Engineer: The target is a GyrI-like small molecule binding domain-containing protein from Paenibacillus.

Target sequence: MMAMIRFIEEPKSFVLYGHSKIHVEGTPYSEDVKALMGNLWGDIQTHGLAHRGINHMVYEAGGRVFAGVELEPSSAESGKHGMERLQVTLSHYLYGKHIGPYDRLCETYDAMRAQLAAHGKTDTPPLVEVYGHWSDDPAKLETEIFMSCE

Starting binder sequence: MKELMEKARKRFGALAKKLNPKSRLYYEDRFQGHLLAAEAMTPEEFEEETEKILNSVRKQIKEE

Folding the sequences together gives this model.
């Protein structure tokens, strides 16, 4: 497991454009990802939107799941994209950087939860996953996790 | 499904190298989104979506 985990109290903000849905209990979260990613990249393609890349998944209170990217101002202001604007700010969070294949991400989450328990803290919404730059080598993929906590 | 994802990854990589840098970033991000969604797909669905992306890349290469 190649992960770096730290508690951070410096505020972090994201301003994203995309789509959300409410997670259906008893279904896998991968189905939410499929639907949201399809809508996101479909809209980007259809409207020729200028974006900064980097897929973000945001998990909020009440089972809300959001997938989005940063848009360049010209596209964000166009009004034609039909996308939801989401601003998320984390003040106190556990930061984890997972280096490796996506199917081993659960190992990083396990390590992060162990750190919370060791410090008497509890994770609370929101949770943000930032999927770093593409790499042909899965061992080099970087996924950043911002886990709000108290 | 792992073998299908690996095959798709190699096929995409070979084509993406032919794109200008801005187009490559767009398609790399789109392909990444496809891989993140793959767990919820049947093998047939995955292959169909993979082909759509690859065809879009091929068209973009010709236009550059």

None of these binders has been made or tested, so every structure and binding effect is a prediction.

What does Arg9→Met do in the first round?

Analyst: It ranks about the same, so the starting binder remains the working design. Arg9, in helix 1, lies against target Trp134 and Pro138. Methionine keeps both and adds target Asp136, while contacts elsewhere disappear, including binder Lys2's salt bridge to target Asp103.

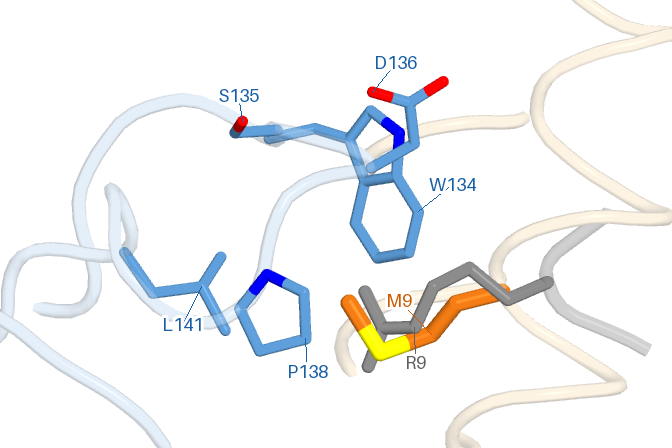
Arg9→Met near target Trp134, Asp136 and Pro138, with the old side chain gray, the new one orange and target residues blue. Only one of the repeated predictions is pictured each time, with dashes for its possible hydrogen bonds; the text goes by what most predictions agree on, which may be fewer bonds.

Engineer: What about Gly13→Asp with Gln32→Arg?

Analyst: The pair ranks far worse. Gln32, in helix 2, hydrogen-bonds to the target's Asn55, Tyr102 and Gly132 backbone, whereas Gly13 only grazes target Asp136. Arginine may be too long for that polar site, but the variant has no reliable pose, and either mutation could be responsible.

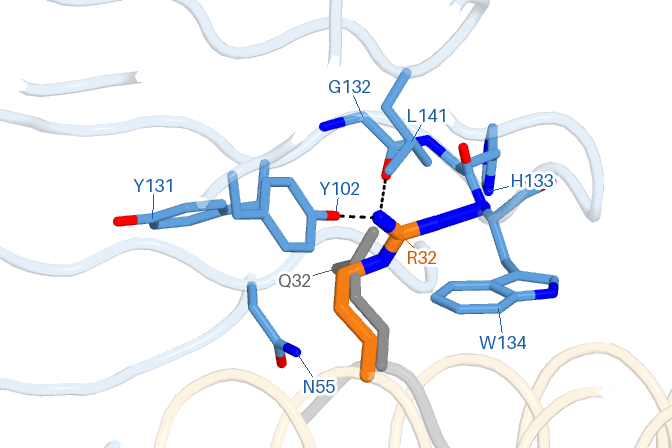
Gln32→Arg among target Asn55, Tyr102, Gly132 and Trp134.

Engineer: How do Leu36→Val and Ala37→Asp fare?

Analyst: They are predicted to weaken binding. In helix 2, Leu36 rests against target Tyr102 and Tyr131, and Ala37 against target Lys34. Valine has less reach, and both replacements suit helices less well. Those are only possible causes, since the variant cannot be placed confidently.

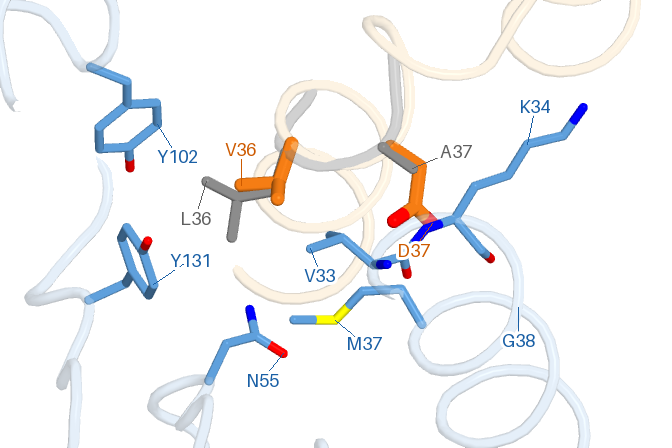
Leu36→Val and Ala37→Asp, overlaid on the earlier design's pose, near target Lys34, Tyr102 and Tyr131.

Engineer: And Met41→Tyr?

Analyst: It ranks better and becomes the working design. Both side chains at this loop position lean on target Lys34, and the ring may offer a broader surface for the lysine's hydrocarbon stretch. Binder Ala37 also gains contact with target Val33, while binder Glu39 eases away from target Ser30.

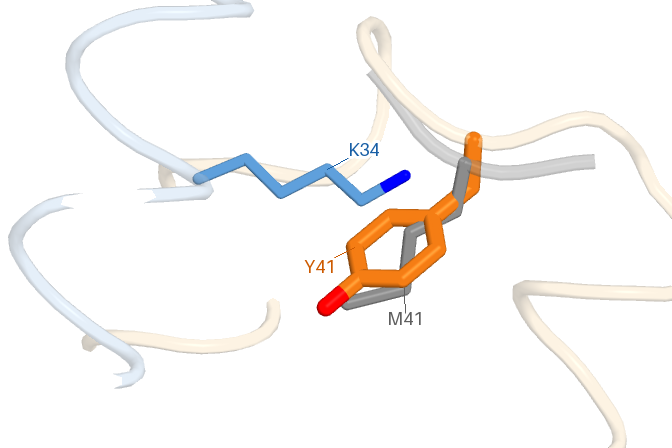
Met41→Tyr beside target Lys34.

Engineer: What happens with Glu39→Gly?

Analyst: That mutation is predicted to diminish binding. Either residue only brushes target Ser30 from helix 2, so the contacts do not explain the drop.

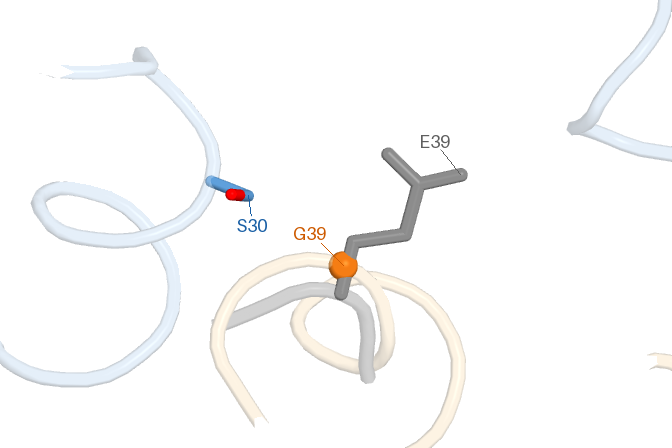
Glu39→Gly beside target Ser30.

Engineer: The next round combines Phe12→Ser and Ala40→Tyr. How does it rank?

Analyst: Far worse, and without a dependable pose. Ala40, in helix 2, nestles against target Ser30, Glu31 and Lys34, where tyrosine may not fit. Phe12 hardly reaches target Trp134, though it could support the binder's own fold from helix 1. The effects cannot be separated.

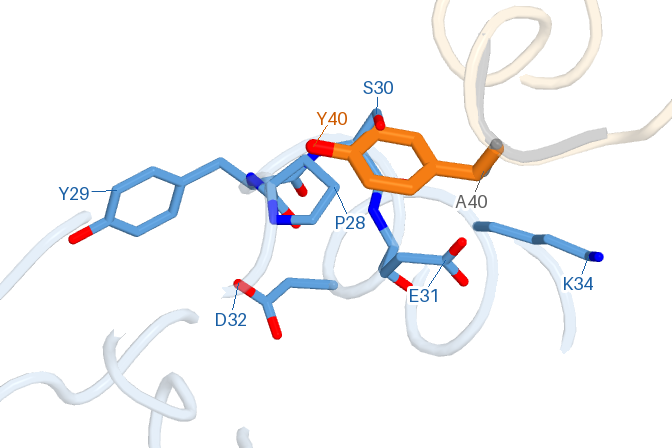
Ala40→Tyr, overlaid on the earlier design's pose, near target Ser30, Glu31 and Lys34.

Engineer: What about Phe12→Val with Tyr41→Asp?

Analyst: Together they are predicted to weaken binding greatly. Val12 makes no stable target contact, while Asp41 stays against target Lys34 and forms a salt bridge with it. Binder Lys17 also gains one with target Asp136. The new charge pairs evidently do not compensate, perhaps because removing the aromatic rings costs too much packing.

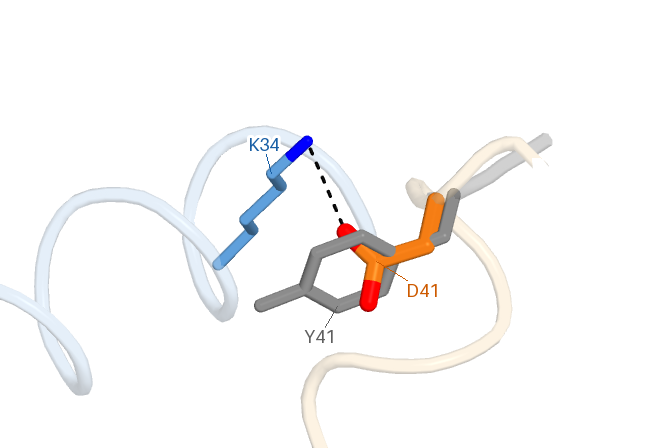
Tyr41→Asp beside target Lys34.

Engineer: How do Gly33→Ala and Leu35→Met fare?

Analyst: They rank far better, and both enter the working design. Gly33 in helix 2 only skims target Met37 and Asn55, whereas alanine settles against target Met37 and Trp41. Its methyl group plausibly fills a small hydrophobic gap and steadies the helix. Met35 keeps leucine's contact with target Trp134 and may contribute too. The gain comes despite binder Tyr26 losing its hydrogen bond to target Gln45.

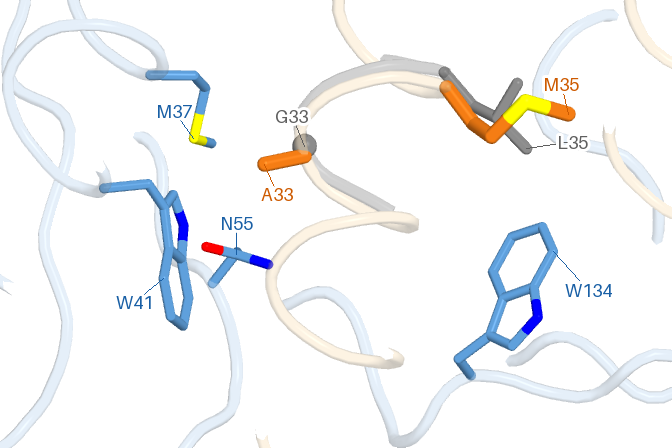
Gly33→Ala and Leu35→Met with target Met37, Trp41, Asn55 and Trp134.

Engineer: What does Glu39→Gly do on this background?

Analyst: It ranks about the same, and Glu39 stays. Contact with target Ser30 is again marginal before and after. The earlier penalty therefore seems to depend on the surrounding sequence.

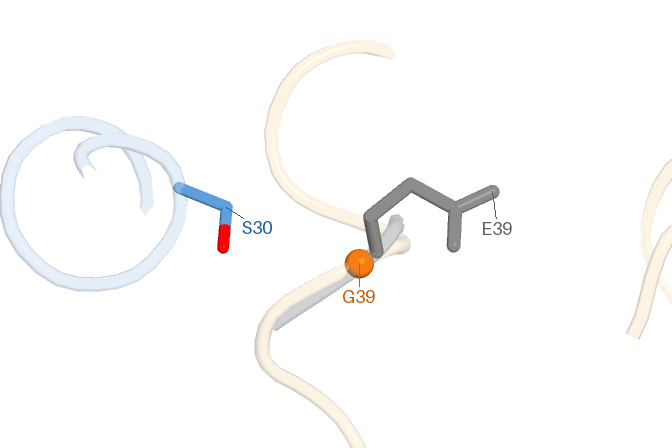
Glu39→Gly next to target Ser30.

Engineer: And Arg9→Trp with Leu36→Met?

Analyst: This combination ranks worse. Trp9 keeps arginine's partners and extends to target Leu141 and the Ser135 backbone. Met36 retains target Tyr102 and Tyr131 while adding target Met37 and Asn55. However, binder Met35 loses target Trp134, so the wider coverage may come at the expense of existing packing.

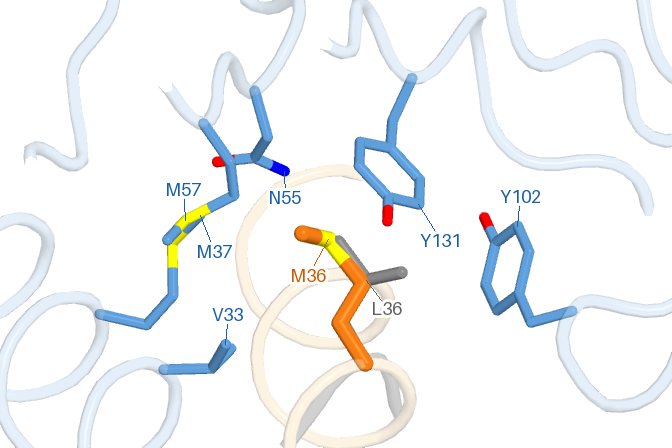
Leu36→Met among target Met37, Asn55, Tyr102 and Tyr131.

Engineer: What comes of Arg24→Ser and Glu45→Gln?

Analyst: Predicted binding is essentially unchanged, and neither is kept. Position 24 in helix 2 gives up a faint contact with target Asp136, and position 45 in helix 3 loses its salt bridge to target Lys34. That bridge appears dispensable, as exposed charge pairs often are.

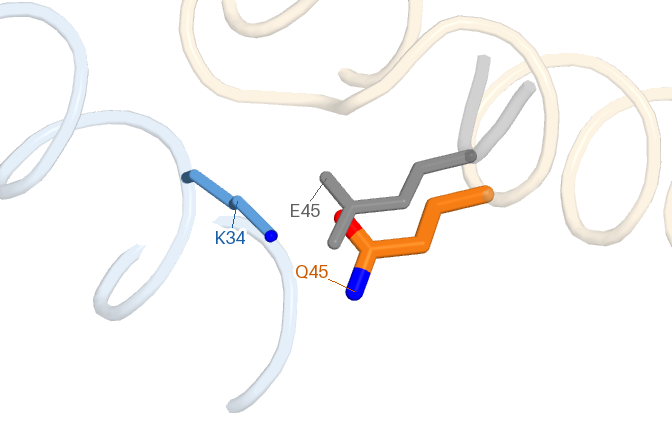
Glu45→Gln beside target Lys34.

Engineer: How about Ala37→Glu alone?

Analyst: It is predicted to diminish binding. Glutamate meets target Val33 and Lys34 just as alanine does, with no salt bridge to the lysine. This spot probably prefers a compact nonpolar group to a charge that must shed some of its water.

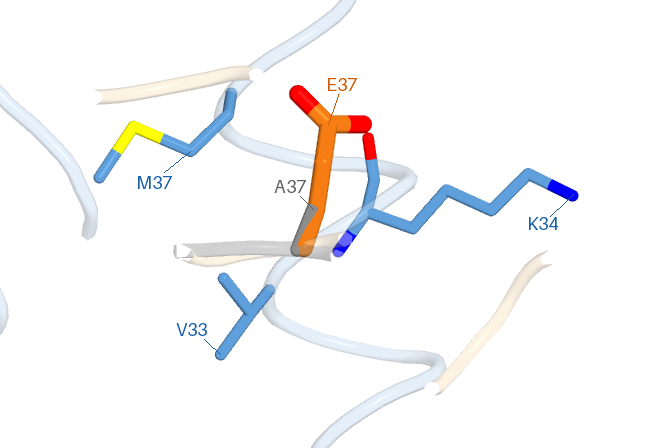
Ala37→Glu near target Val33, Lys34 and Met37.

Engineer: Where does Gln32→Leu with Ala33→Leu rank?

Analyst: Far worse than the working design. Leu32 lies against target Tyr102, Tyr131 and Trp134, but cannot make glutamine's side-chain hydrogen bonds. Leu33 keeps target Met37 and Trp41 and also presses on Asn55. Unsatisfied polar groups, crowding or both could explain the result.

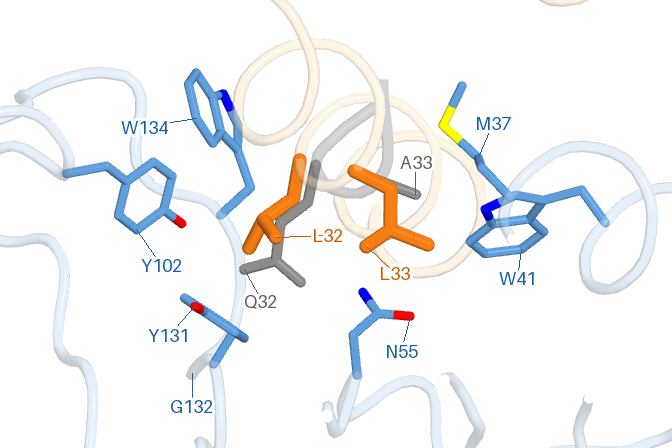
Gln32→Leu and Ala33→Leu among target Met37, Trp41, Asn55, Tyr102 and Trp134.

Engineer: And if Ala33→Leu comes with Ala37→Gly?

Analyst: That is predicted to weaken binding sharply. Leu33 touches target Met37 and Asn55, but both it and binder Asp29 lose target Trp41. Gly37 retains only a trace of alanine's contact with target Val33 and Lys34. Extra bulk at one site and too little a turn later may unseat helix 2.

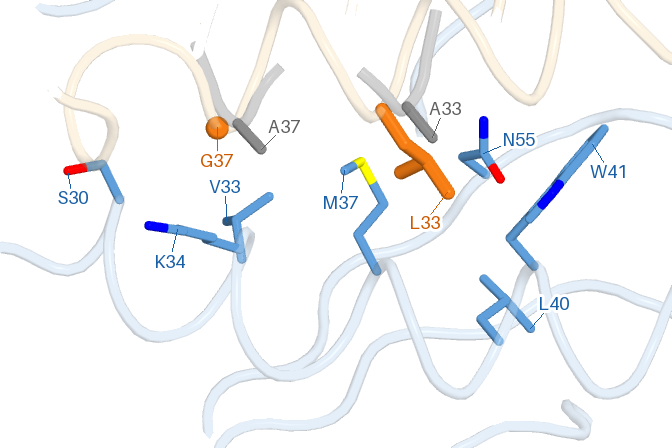
Ala33→Leu and Ala37→Gly near target Val33, Lys34, Met37, Trp41 and Asn55.

Engineer: What about Ala37→Asp with Ala40→Gly?

Analyst: The variant ranks far worse. Asp37 remains against target Val33 and Lys34, putting an acid where glutamate also fares poorly. Gly40 trades alanine's packing against target Ser30, Glu31 and Lys34 for a backbone hydrogen bond to that lysine. Both mutations may also loosen the helix.

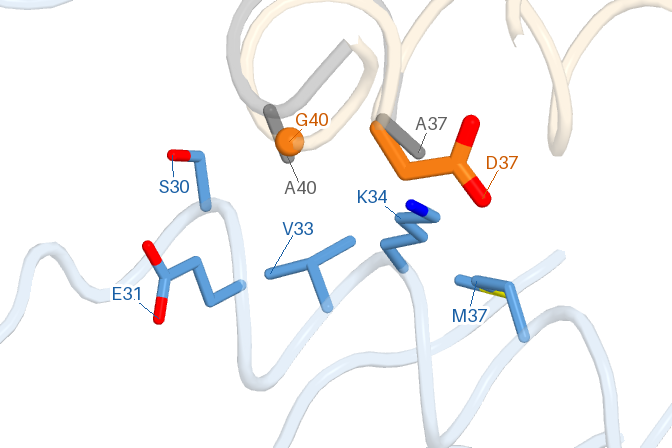
Ala37→Asp and Ala40→Gly with target Ser30, Glu31, Val33 and Lys34.

Engineer: How do Tyr26→Gln and Ala40→Tyr fare?

Analyst: They are predicted to diminish binding greatly. Tyr26 in helix 2 rests on target Trp41, which glutamine scarcely reaches. Tyr40 keeps target Ser30 but loses Glu31 and Lys34. Both rounds containing Tyr40 suggest limited room there, though neither isolates it.

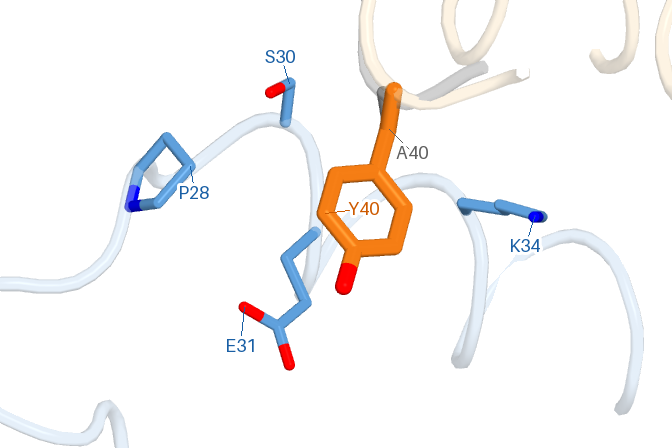
Ala40→Tyr near target Pro28, Ser30, Glu31 and Lys34.

Engineer: What about Tyr26→Phe with Asp29→Ser?

Analyst: The pair is predicted to boost binding greatly and joins the working design. Phe26 extends from target Trp41 to Ile44 and Gln45. Ser29 preserves aspartate's contact with target Trp41 and its backbone hydrogen bond to target Asn55, and adds a hydrogen bond to the target's Gly53 backbone. Binder Leu25 now meets target His51 and Gly53, while binder Glu45 loses its salt bridge. A less polar ring and a smaller, uncharged neighbor may let this end of helix 2 sit closer, but their individual shares are unknown.

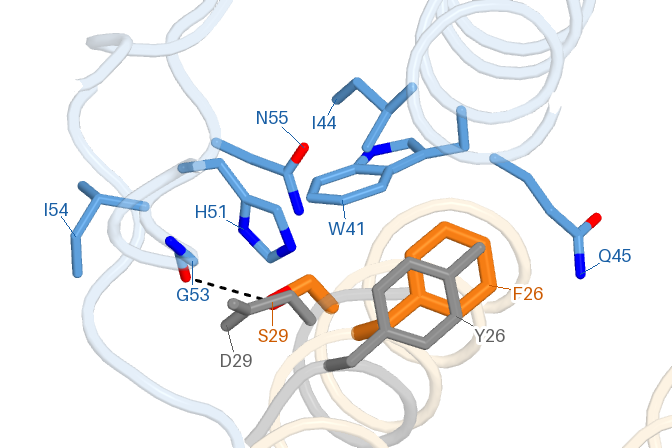
Tyr26→Phe and Asp29→Ser among target Trp41, Ile44, Gln45, Gly53 and Asn55.

Engineer: What do Arg9→Lys and Leu25→Lys do?

Analyst: They rank worse. Lys9 keeps target Trp134 but loses arginine's contact with Pro138 and its hydrogen bond to the Asp136 backbone. Lys25 lets go of target His51 and Gly53, and binder Gln32 loses its packing against target Tyr102. These losses seem to outweigh the return of binder Glu45's salt bridge.

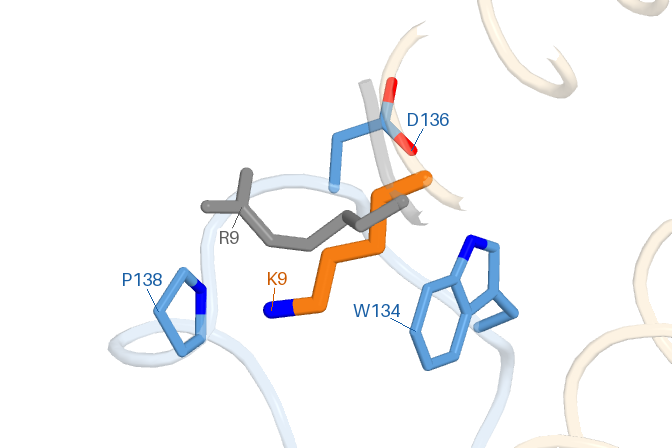
Arg9→Lys near target Trp134, Asp136 and Pro138.

Engineer: And Tyr41→His?

Analyst: The ranking is about level, so Tyr41 stays. Histidine lies against target Lys34 as tyrosine does, suggesting that either ring can serve in this loop.

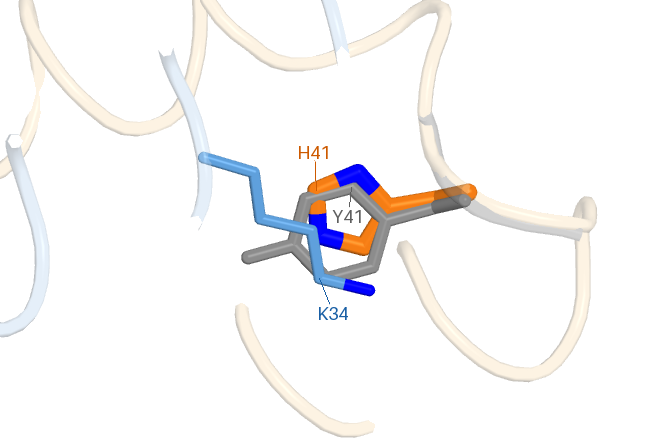
Tyr41→His beside target Lys34.

Engineer: Which design comes out best overall?

Analyst: The one carrying Tyr26→Phe, Asp29→Ser, Gly33→Ala, Leu35→Met and Met41→Tyr. It ranks far better than the start and has a confidently predicted interface.

Its sequence is: MKELMEKARKRFGALAKKLNPKSRLFYESRFQAHMLAAEAYTPEEFEEETEKILNSVRKQIKEE

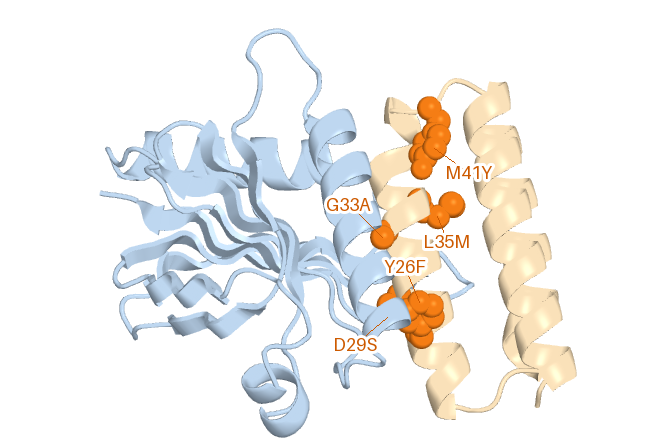
The whole final complex, with the target pale blue, the binder pale orange and side chains that differ from the start as orange spheres.

Engineer: So what does this target want from a binder?

Analyst: The predictions favor a closely seated helix 2 with a polar anchor, Gln32, hydrogen-bonding to the target's Asn55, Tyr102 and Gly132 backbone. Along the same face they favor small nonpolar side chains: Ala33 against target Met37, Ala37 against target Val33 and Lys34, and Ala40 against target Ser30, Glu31 and Lys34. A small polar Ser29 suits the target's Gly53 backbone.

Larger hydrophobic groups are favored around that face: Leu25 by target His51, Phe26 on target Trp41 and Ile44, Phe31 and Met35 on target Trp134, and Leu36 on target Tyr102 and Tyr131. Outside helix 2, a ring at binder position 41 covers target Lys34, and binder Arg9 reaches the target's Trp134 loop, though methionine ranks similarly there in the starting design.

The predictions argue against replacing binder Gln32, adding bulk at positions 33 or 40, placing acids at 37 or 41, and trimming the interface alanines to glycine. Most of this rests on paired mutations, so single-position preferences remain inferences. Across these designs, a snug fit appears to matter more than extra contacts or salt bridges.